Engineer: The target is a phage protein from Bacillota, with this sequence: MAKTNWNKTLGEVLNQQTQQKVMVSEKTGKEYTTEVVPSLNVLSIGSLEEVDGKFKYAVVDTANDLEYIIKAPNKVELKFGTQLQFKYVRGGVTTNGMGWFAADSVAVVQRNA

The starting binder is a nanobody: QVQLQESGGGLVQPGGSLRLSCAASGFTFSDYTMSWVRQAPGEGREWVSTISGGGGRTYYADSVKGRFTIARDNVKNTLYLLMDSLKSDDTAVYYCARLKFSGVTRIYWGQGTQVTVSS

Predicted complex (target, then binder):
Amino acid sequence: MAKTNWNKTLGEVLNQQTQQKVMVSEKTGKEYTTEVVPSLNVLSIGSLEEVDGKFKYAVVDTANDLEYIIKAPNKVELKFGTQLQFKYVRGGVTTNGMGWFAADSVAVVQRNA
Amino acid sequence: QVQLQESGGGLVQPGGSLRLSCAASGFTFSDYTMSWVRQAPGEGREWVSTISGGGGRTYYADSVKGRFTIARDNVKNTLYLLMDSLKSDDTAVYYCARLKFSGVTRIYWGQGTQVTVSS
Repeated sequence: MAKTNWNKTLGEVLNQQTQQKVMVSEKTGKEYTTEVVPSLNVLSIGSLEEVDGKFKYAVVDTANDLEYIIKAPNKVELKFGTQLQFKYVRGGVTTNGMGWFAADSVAVVQRNA
Repeated sequence: QVQLQESGGGLVQPGGSLRLSCAASGFTFSDYTMSWVRQAPGEGREWVSTISGGGGRTYYADSVKGRFTIARDNVKNTLYLLMDSLKSDDTAVYYCARLKFSGVTRIYWGQGTQVTVSS
């Protein structure tokens, strides 16, 4: 098992296809390019925590047998077992060596009937 | 050598009750979030219930809420699922799963126990 760190790409860590995307830093207003997962479908375990105006979602990635936390700026109505789609997921390694992930947005996915 | 061993499954009539257990060893049980997940024949996995490491937070799928109770005993390192008012739709293999949510972590699964609800 591996934590997210500088020796692995986002695609390797999450086992997902990625692309490069130009982003704008919230701190500086400057453009930068980063690796993102364009669309990530995962399952909520019902946990939602608001931190600094953003929302942390605890999720399981059943296709890859992984579990992680993704932060998004918007809140959705969810319950245990709700399928979520996160857009443009990015991630990095914090100064204490722990991985983190953030998305531009999250939506509830309704599977067809 | 992480080990998760489920037990307590069996054949039960609709409306009946069962208690599932999951014996855990090889890790500090109280540090981990634990879940019950079931898989019916020919279906994908359905997440049934989750309990935090200390036991203070519990979550249930709508399909089982009000009928199932998740619990843990951190002294005995055992996870439980108390199932009441069982329905034919509850027929599945039930697995316990270990989660941590401290970065990207691989989910560890038990072997499963069969629950069959049949009239």

Where do they meet?

Analyst: Every structure and binding effect here is inferred by computation rather than observed. Numbering runs sequentially along each chain, without an antibody scheme. The binder's CDR3 loop lies along the target strand from Asp65 to Ile69, hydrogen bonding to its backbone. Binder Trp47, Thr50, Tyr59 and Ala61 gather around target Phe80, while binder Arg45 and Asp62 form salt bridges with target Asp65 and Lys79, respectively.

Engineer: I107R: keep or toss, binding-wise?

Analyst: Toss; predicted binding is far worse. In the parent sequence, our best design so far, CDR3's Ile107 rests against target Val60, Asp65, Leu66 and Glu67 and shares a backbone hydrogen bond with Asp65. The arginine variant cannot be placed reliably. Despite the nearby acids, this spot probably suits a compact nonpolar side chain.

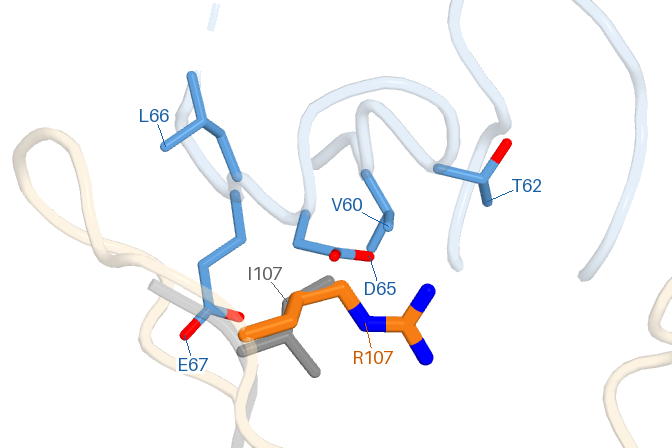
I107R, with the old side chain in gray, the new one in orange, and target Val60, Asp65, Leu66 and Glu67 in blue. Throughout, dashed lines are the polar contacts of just the one model drawn; the description keeps to bonds found in a majority of the models.

Engineer: Claim: the I107L variant and the parent sequence are predicted to bind about equally. True or false?

Analyst: False; the variant is predicted to bind worse. Leucine matches isoleucine in size and greasiness but branches farther from the backbone. Isoleucine's shape may fit better against target Val60 and favor strand pairing, though there is no dependable model of the variant to confirm that.

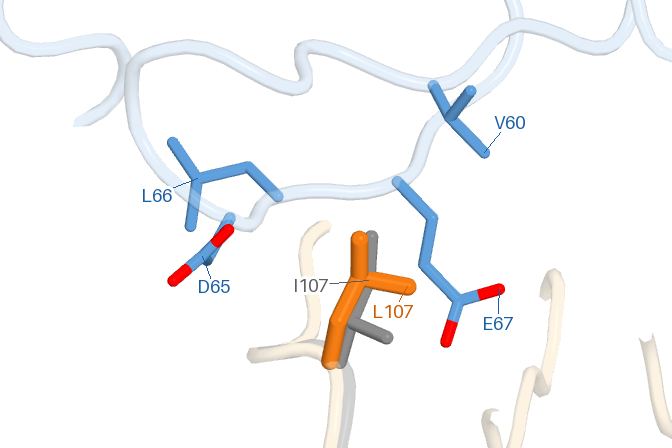
I107L beside target Val60, Asp65, Leu66 and Glu67.

Engineer: So if I introduce V104L, does binding go down?

Analyst: No, it is predicted to hold steady. Val104 in CDR3 meets a hydrophobic patch made of the target's Val13, Leu66, Tyr68 and Phe101. Leucine also reaches target Val93, but the extra touch brings no evident benefit, so valine stays.

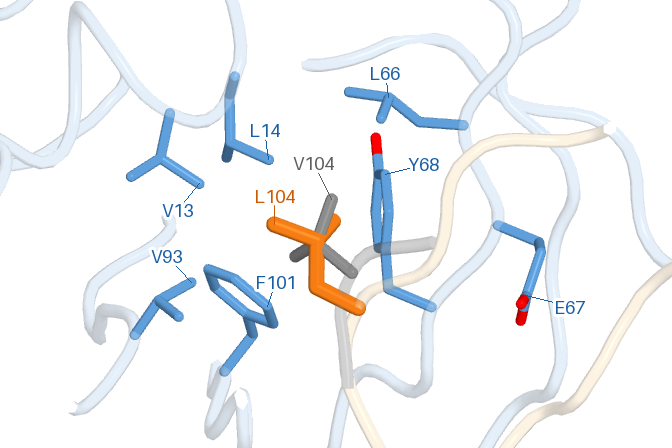
V104L among target Val13, Leu66, Tyr68, Val93 and Phe101.

Engineer: L99S: keep or toss?

Analyst: Toss; computed binding worsens sharply. Leu99 in CDR3 leans on target Glu67, and with serine the binder's placement becomes uncertain. That contact alone hardly explains so large a loss. Leucine's bulk may also support the loop's shape.

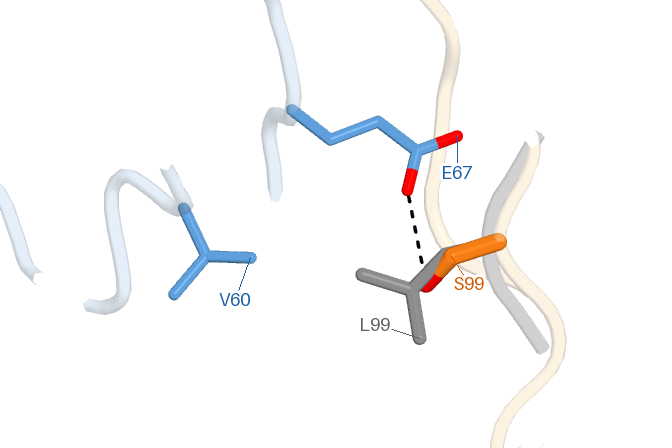
L99S near target Val60 and Glu67.

Engineer: Claim: V104W leaves predicted binding about equal to that of the parent sequence. True or false?

Analyst: True, about equal in the predictions. Tryptophan covers valine's patch plus target Val93. Binder Gly103 gains a backbone hydrogen bond with target Ile69, contacts around target Thr62 shift, and binder Phe101 loses touch with target Tyr68. There appears to be room for a large ring, but with no net gain, valine remains.

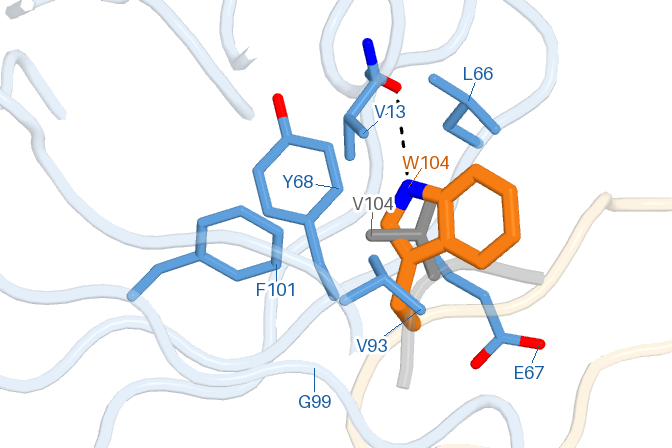
V104W with target Val13, Leu66, Tyr68, Val93 and Phe101.

Engineer: If I introduce F101G in the binder, does binding go down?

Analyst: No, modelled binding holds steady. This CDR3 phenylalanine lies against target Ile45, Ala58, Glu67, Tyr68 and Ile69. Glycine gives up that packing but keeps the hydrogen bond from its backbone to Glu67, and binder Thr105 gains a hydrogen bond to the same residue. The ring seems less important than its contacts suggest. The parent sequence is unchanged.

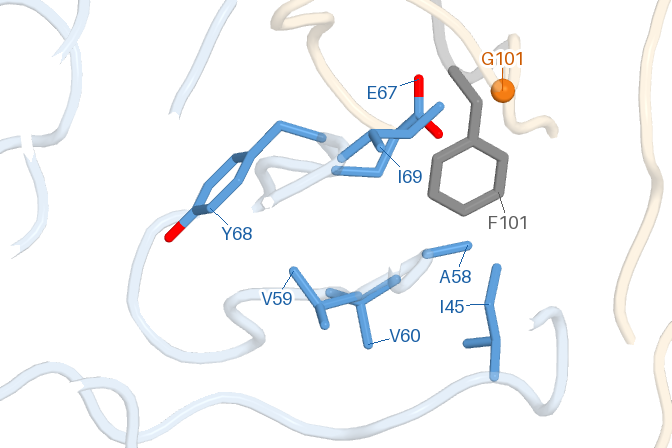
Binder F101G beside target Ile45, Ala58, Glu67, Tyr68 and Ile69.

Engineer: V104I: keep or toss, binding-wise?

Analyst: Either; predicted binding is essentially unaffected. Isoleucine retains valine's partners and adds target Trp6. Again, more hydrophobic surface alone does not seem to help, and valine carries forward.

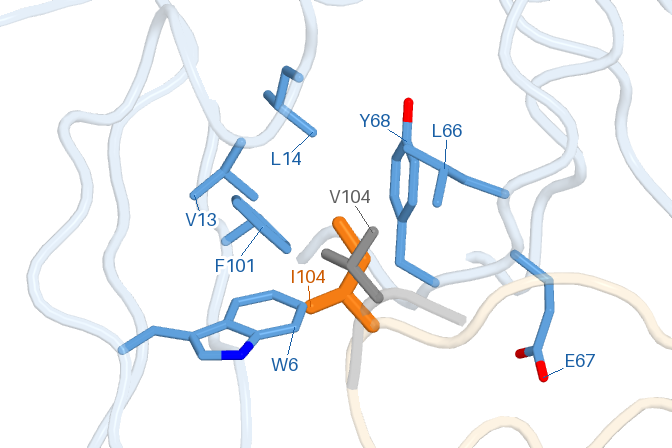
V104I among target Trp6, Val13, Leu66, Tyr68 and Phe101.

Engineer: Claim: the binder's F101D variant is expected to bind about as well as the parent sequence. True or false?

Analyst: False; it is expected to bind worse, and its contacts are too uncertain to describe. Since glycine is tolerated, losing the ring is unlikely to be the whole cause. Aspartate may be penalized for bringing a negative charge near target Glu67 and the nonpolar Ile45 and Ala58.

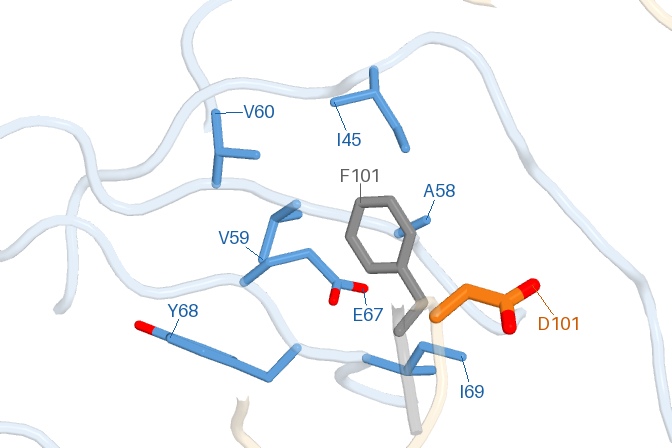
Binder F101D near target Ile45, Ala58, Val60 and Glu67.

Engineer: So if I introduce I107K, does binding go down?

Analyst: Yes, it drops steeply in the prediction. As with arginine, no trustworthy bound arrangement emerges. A long, charged side chain is probably a poor replacement for isoleucine against target Val60 and Leu66, even with Asp65 and Glu67 alongside.

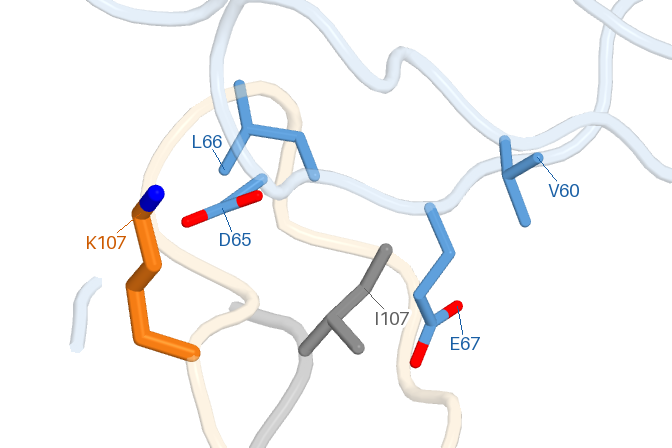
I107K, laid onto the earlier design's pose, with target Val60, Asp65, Leu66 and Glu67.

Engineer: T105H: keep or toss?

Analyst: Keep; predicted binding improves. At this CDR3 position, threonine and histidine both touch target Glu67 and pair with it backbone to backbone, so the contacts do not explain the gain. T105H joins the parent sequence.

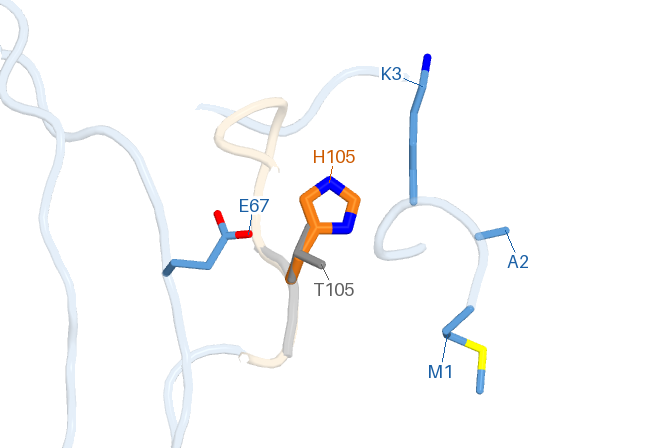
T105H with target Met1, Ala2, Lys3 and Glu67.

Engineer: Claim: the T50M variant and this new parent sequence have about equal predicted binding. True or false?

Analyst: False; the variant is predicted to bind better. Thr50 in CDR2 touches target Phe80, whereas methionine spans both Phe80 and Ile45. Its longer, flexible, nonpolar side chain plausibly fills space between these loop residues. Elsewhere, binder Arg45 gains a hydrogen bond to the backbone of target Thr62, and binder Phe101 trades several contacts for one with target Val60. T50M is carried forward too.

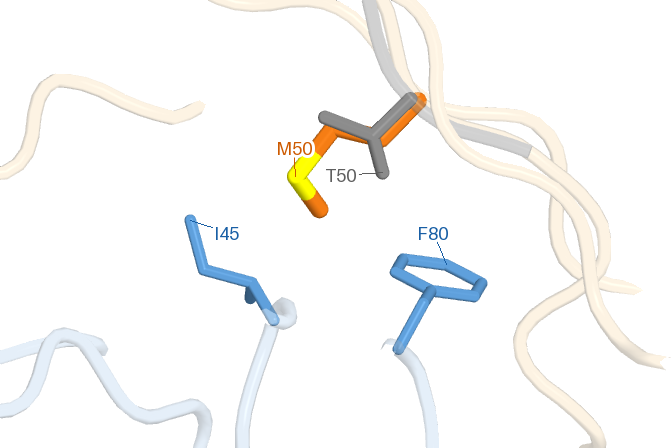
T50M beside target Ile45 and Phe80.

Engineer: If I now introduce Y108P, does binding go down?

Analyst: Yes, computed binding falls a long way. Neither residue makes a consistent target contact from this CDR3 position, yet binder Arg45 loses its packing against target Thr62, and binder Trp47 loses a hydrogen bond to it. The effect looks indirect: proline may distort the backbone between binder Ile107 and Trp109, which both engage target Asp65.

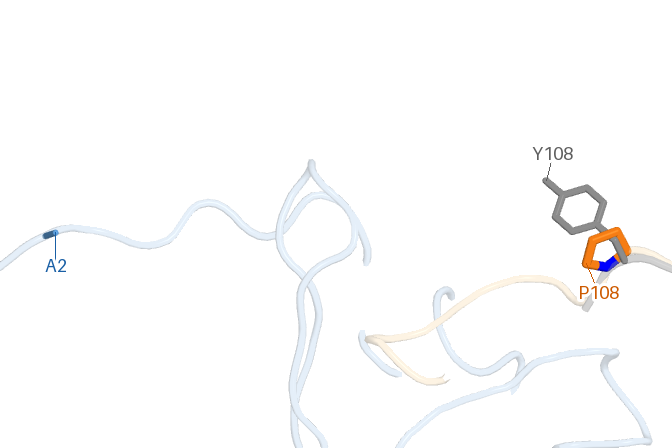
Y108P with target Ala2.

Engineer: I107Y: keep or toss, binding-wise?

Analyst: Toss; modelled binding is far worse. Tyrosine preserves isoleucine's contacts and even adds a hydrogen bond to target Asp65. However, binder Trp109 loses its own bond to Asp65, and binder Arg45 and Trp47 each lose an interaction with target Thr62. The bulky ring may fit only by displacing its neighbors.

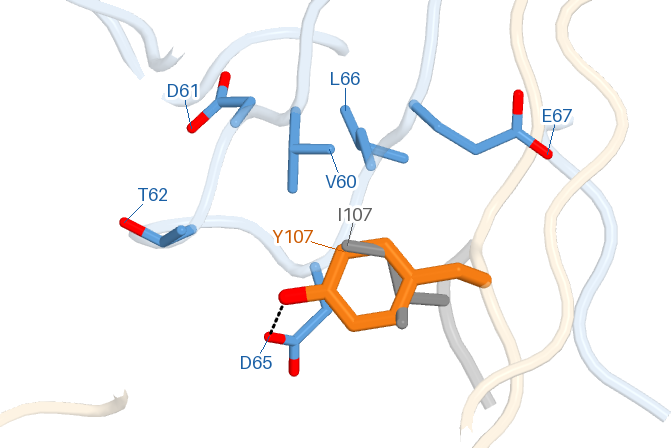
I107Y among target Val60, Thr62, Asp65, Leu66 and Glu67.

Engineer: Claim: the V104T variant matches the parent sequence in predicted binding. True or false?

Analyst: False; it is predicted to bind worse. In the current parent sequence, valine touches target Val13, Tyr68 and Phe101, and threonine retains only Tyr68. Binder Arg45 also loses its hydrogen bond to target Thr62, though binder Trp109 gains a contact there. Threonine is shaped much like valine, so the likely problem is a hydroxyl where the patch favors a methyl.

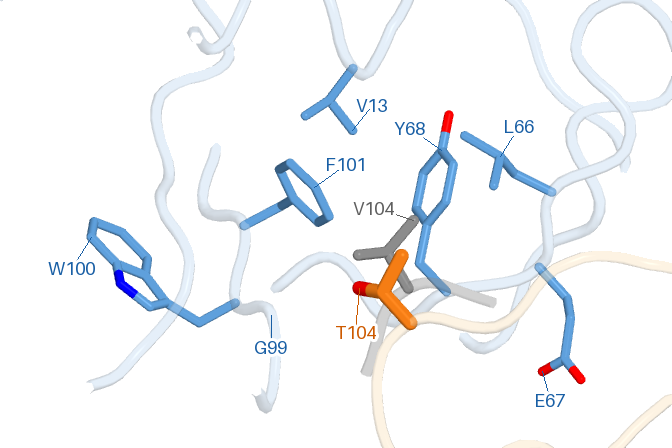
V104T near target Val13, Leu66, Tyr68 and Phe101.

Engineer: So if I introduce V104Y, does binding go down?

Analyst: No, it is predicted to go up. Tyrosine keeps valine's partners, adds target Leu66 and Val93, and hydrogen bonds to the backbone of target Val13. Binder Gly103 also pairs with the backbone of target Ile69, and binder Trp109 reaches target Thr62. Tryptophan, in an earlier parent sequence, offers similar packing and the same Gly103 bond without a gain, so the bond to Val13 may be the difference. V104Y enters the parent sequence.

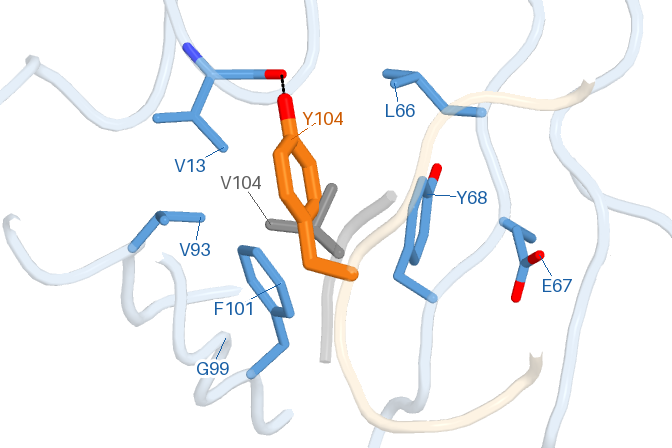
V104Y among target Val13, Leu66, Tyr68, Val93 and Phe101.

Engineer: F101P in the binder: keep or toss?

Analyst: Toss; expected binding worsens. Phenylalanine here contacts target Ile45, Ala58, Val60 and Glu67, while proline touches only Ile45. Proline also lacks a backbone NH, and the hydrogen bond to Glu67 disappears. The tolerated glycine keeps that bond, suggesting that the backbone matters more than the ring.

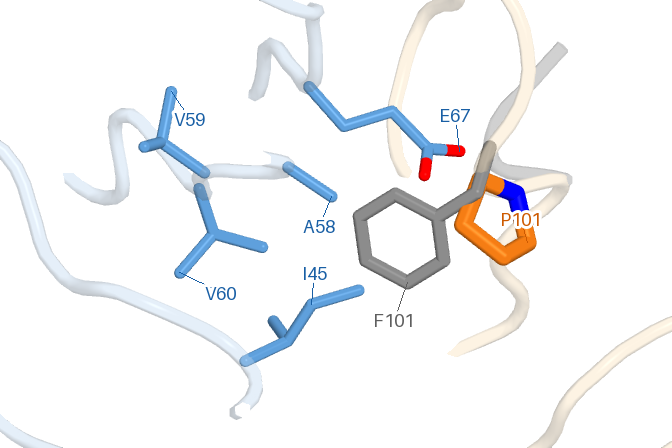
Binder F101P beside target Ile45, Ala58, Val60 and Glu67.

Engineer: Claim: the Y104A variant and the parent sequence are modelled to bind about equally. True or false?

Analyst: False; the variant's modelled binding is far worse. Alanine still touches target Tyr68 and Phe101 but loses Val13, Leu66 and Val93. The hydrogen bond to Val13 goes, as does the one between binder Gly103 and target Ile69. A methyl group seems too small to anchor the loop on this patch, so tyrosine stays.

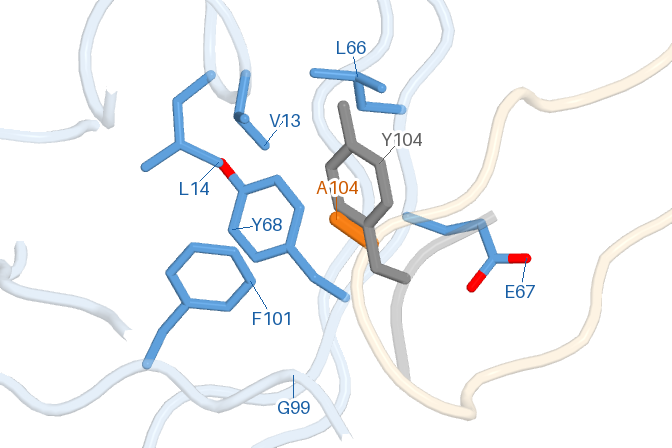
Y104A with target Val13, Leu66, Tyr68 and Phe101.

Engineer: Which design comes out best overall?

Analyst: T50M+V104Y+T105H. It is predicted to bind far better than the starting nanobody, and its interface is modelled with confidence. Its sequence is: QVQLQESGGGLVQPGGSLRLSCAASGFTFSDYTMSWVRQAPGEGREWVSMISGGGGRTYYADSVKGRFTIARDNVKNTLYLLMDSLKSDDTAVYYCARLKFSGYHRIYWGQGTQVTVSS

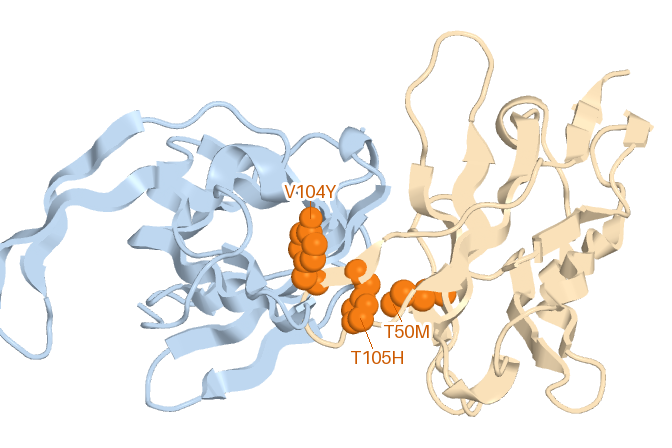
The whole final complex, with the target in pale blue, the binder in pale orange and the T50M+V104Y+T105H side chains as orange spheres.

Engineer: What does this target want from a binder?

Analyst: The predictions favor a CDR3 whose backbone pairs with target Asp65, Glu67 and Ile69, supported by well-fitted side chains. At binder position 107 they favor isoleucine over leucine, and strongly over arginine, lysine or tyrosine. Position 104 accepts several hydrophobic residues but does best with tyrosine, which covers the patch around target Tyr68 and bonds to the backbone of target Val13. They also favor binder Met50, reaching target Ile45 and Phe80, and binder His105 and Leu99, for less clear reasons. The framework's Arg45, Trp47, Asp62 and Trp109 add packing, hydrogen bonds and salt bridges, although no variant tests them directly.

On the binder, the predictions argue against alanine or threonine at 104, serine at 99, aspartate at 101, and proline at 101 or 108. Position 101 can apparently spare its ring, provided it avoids a negative charge and keeps its backbone hydrogen bond to target Glu67.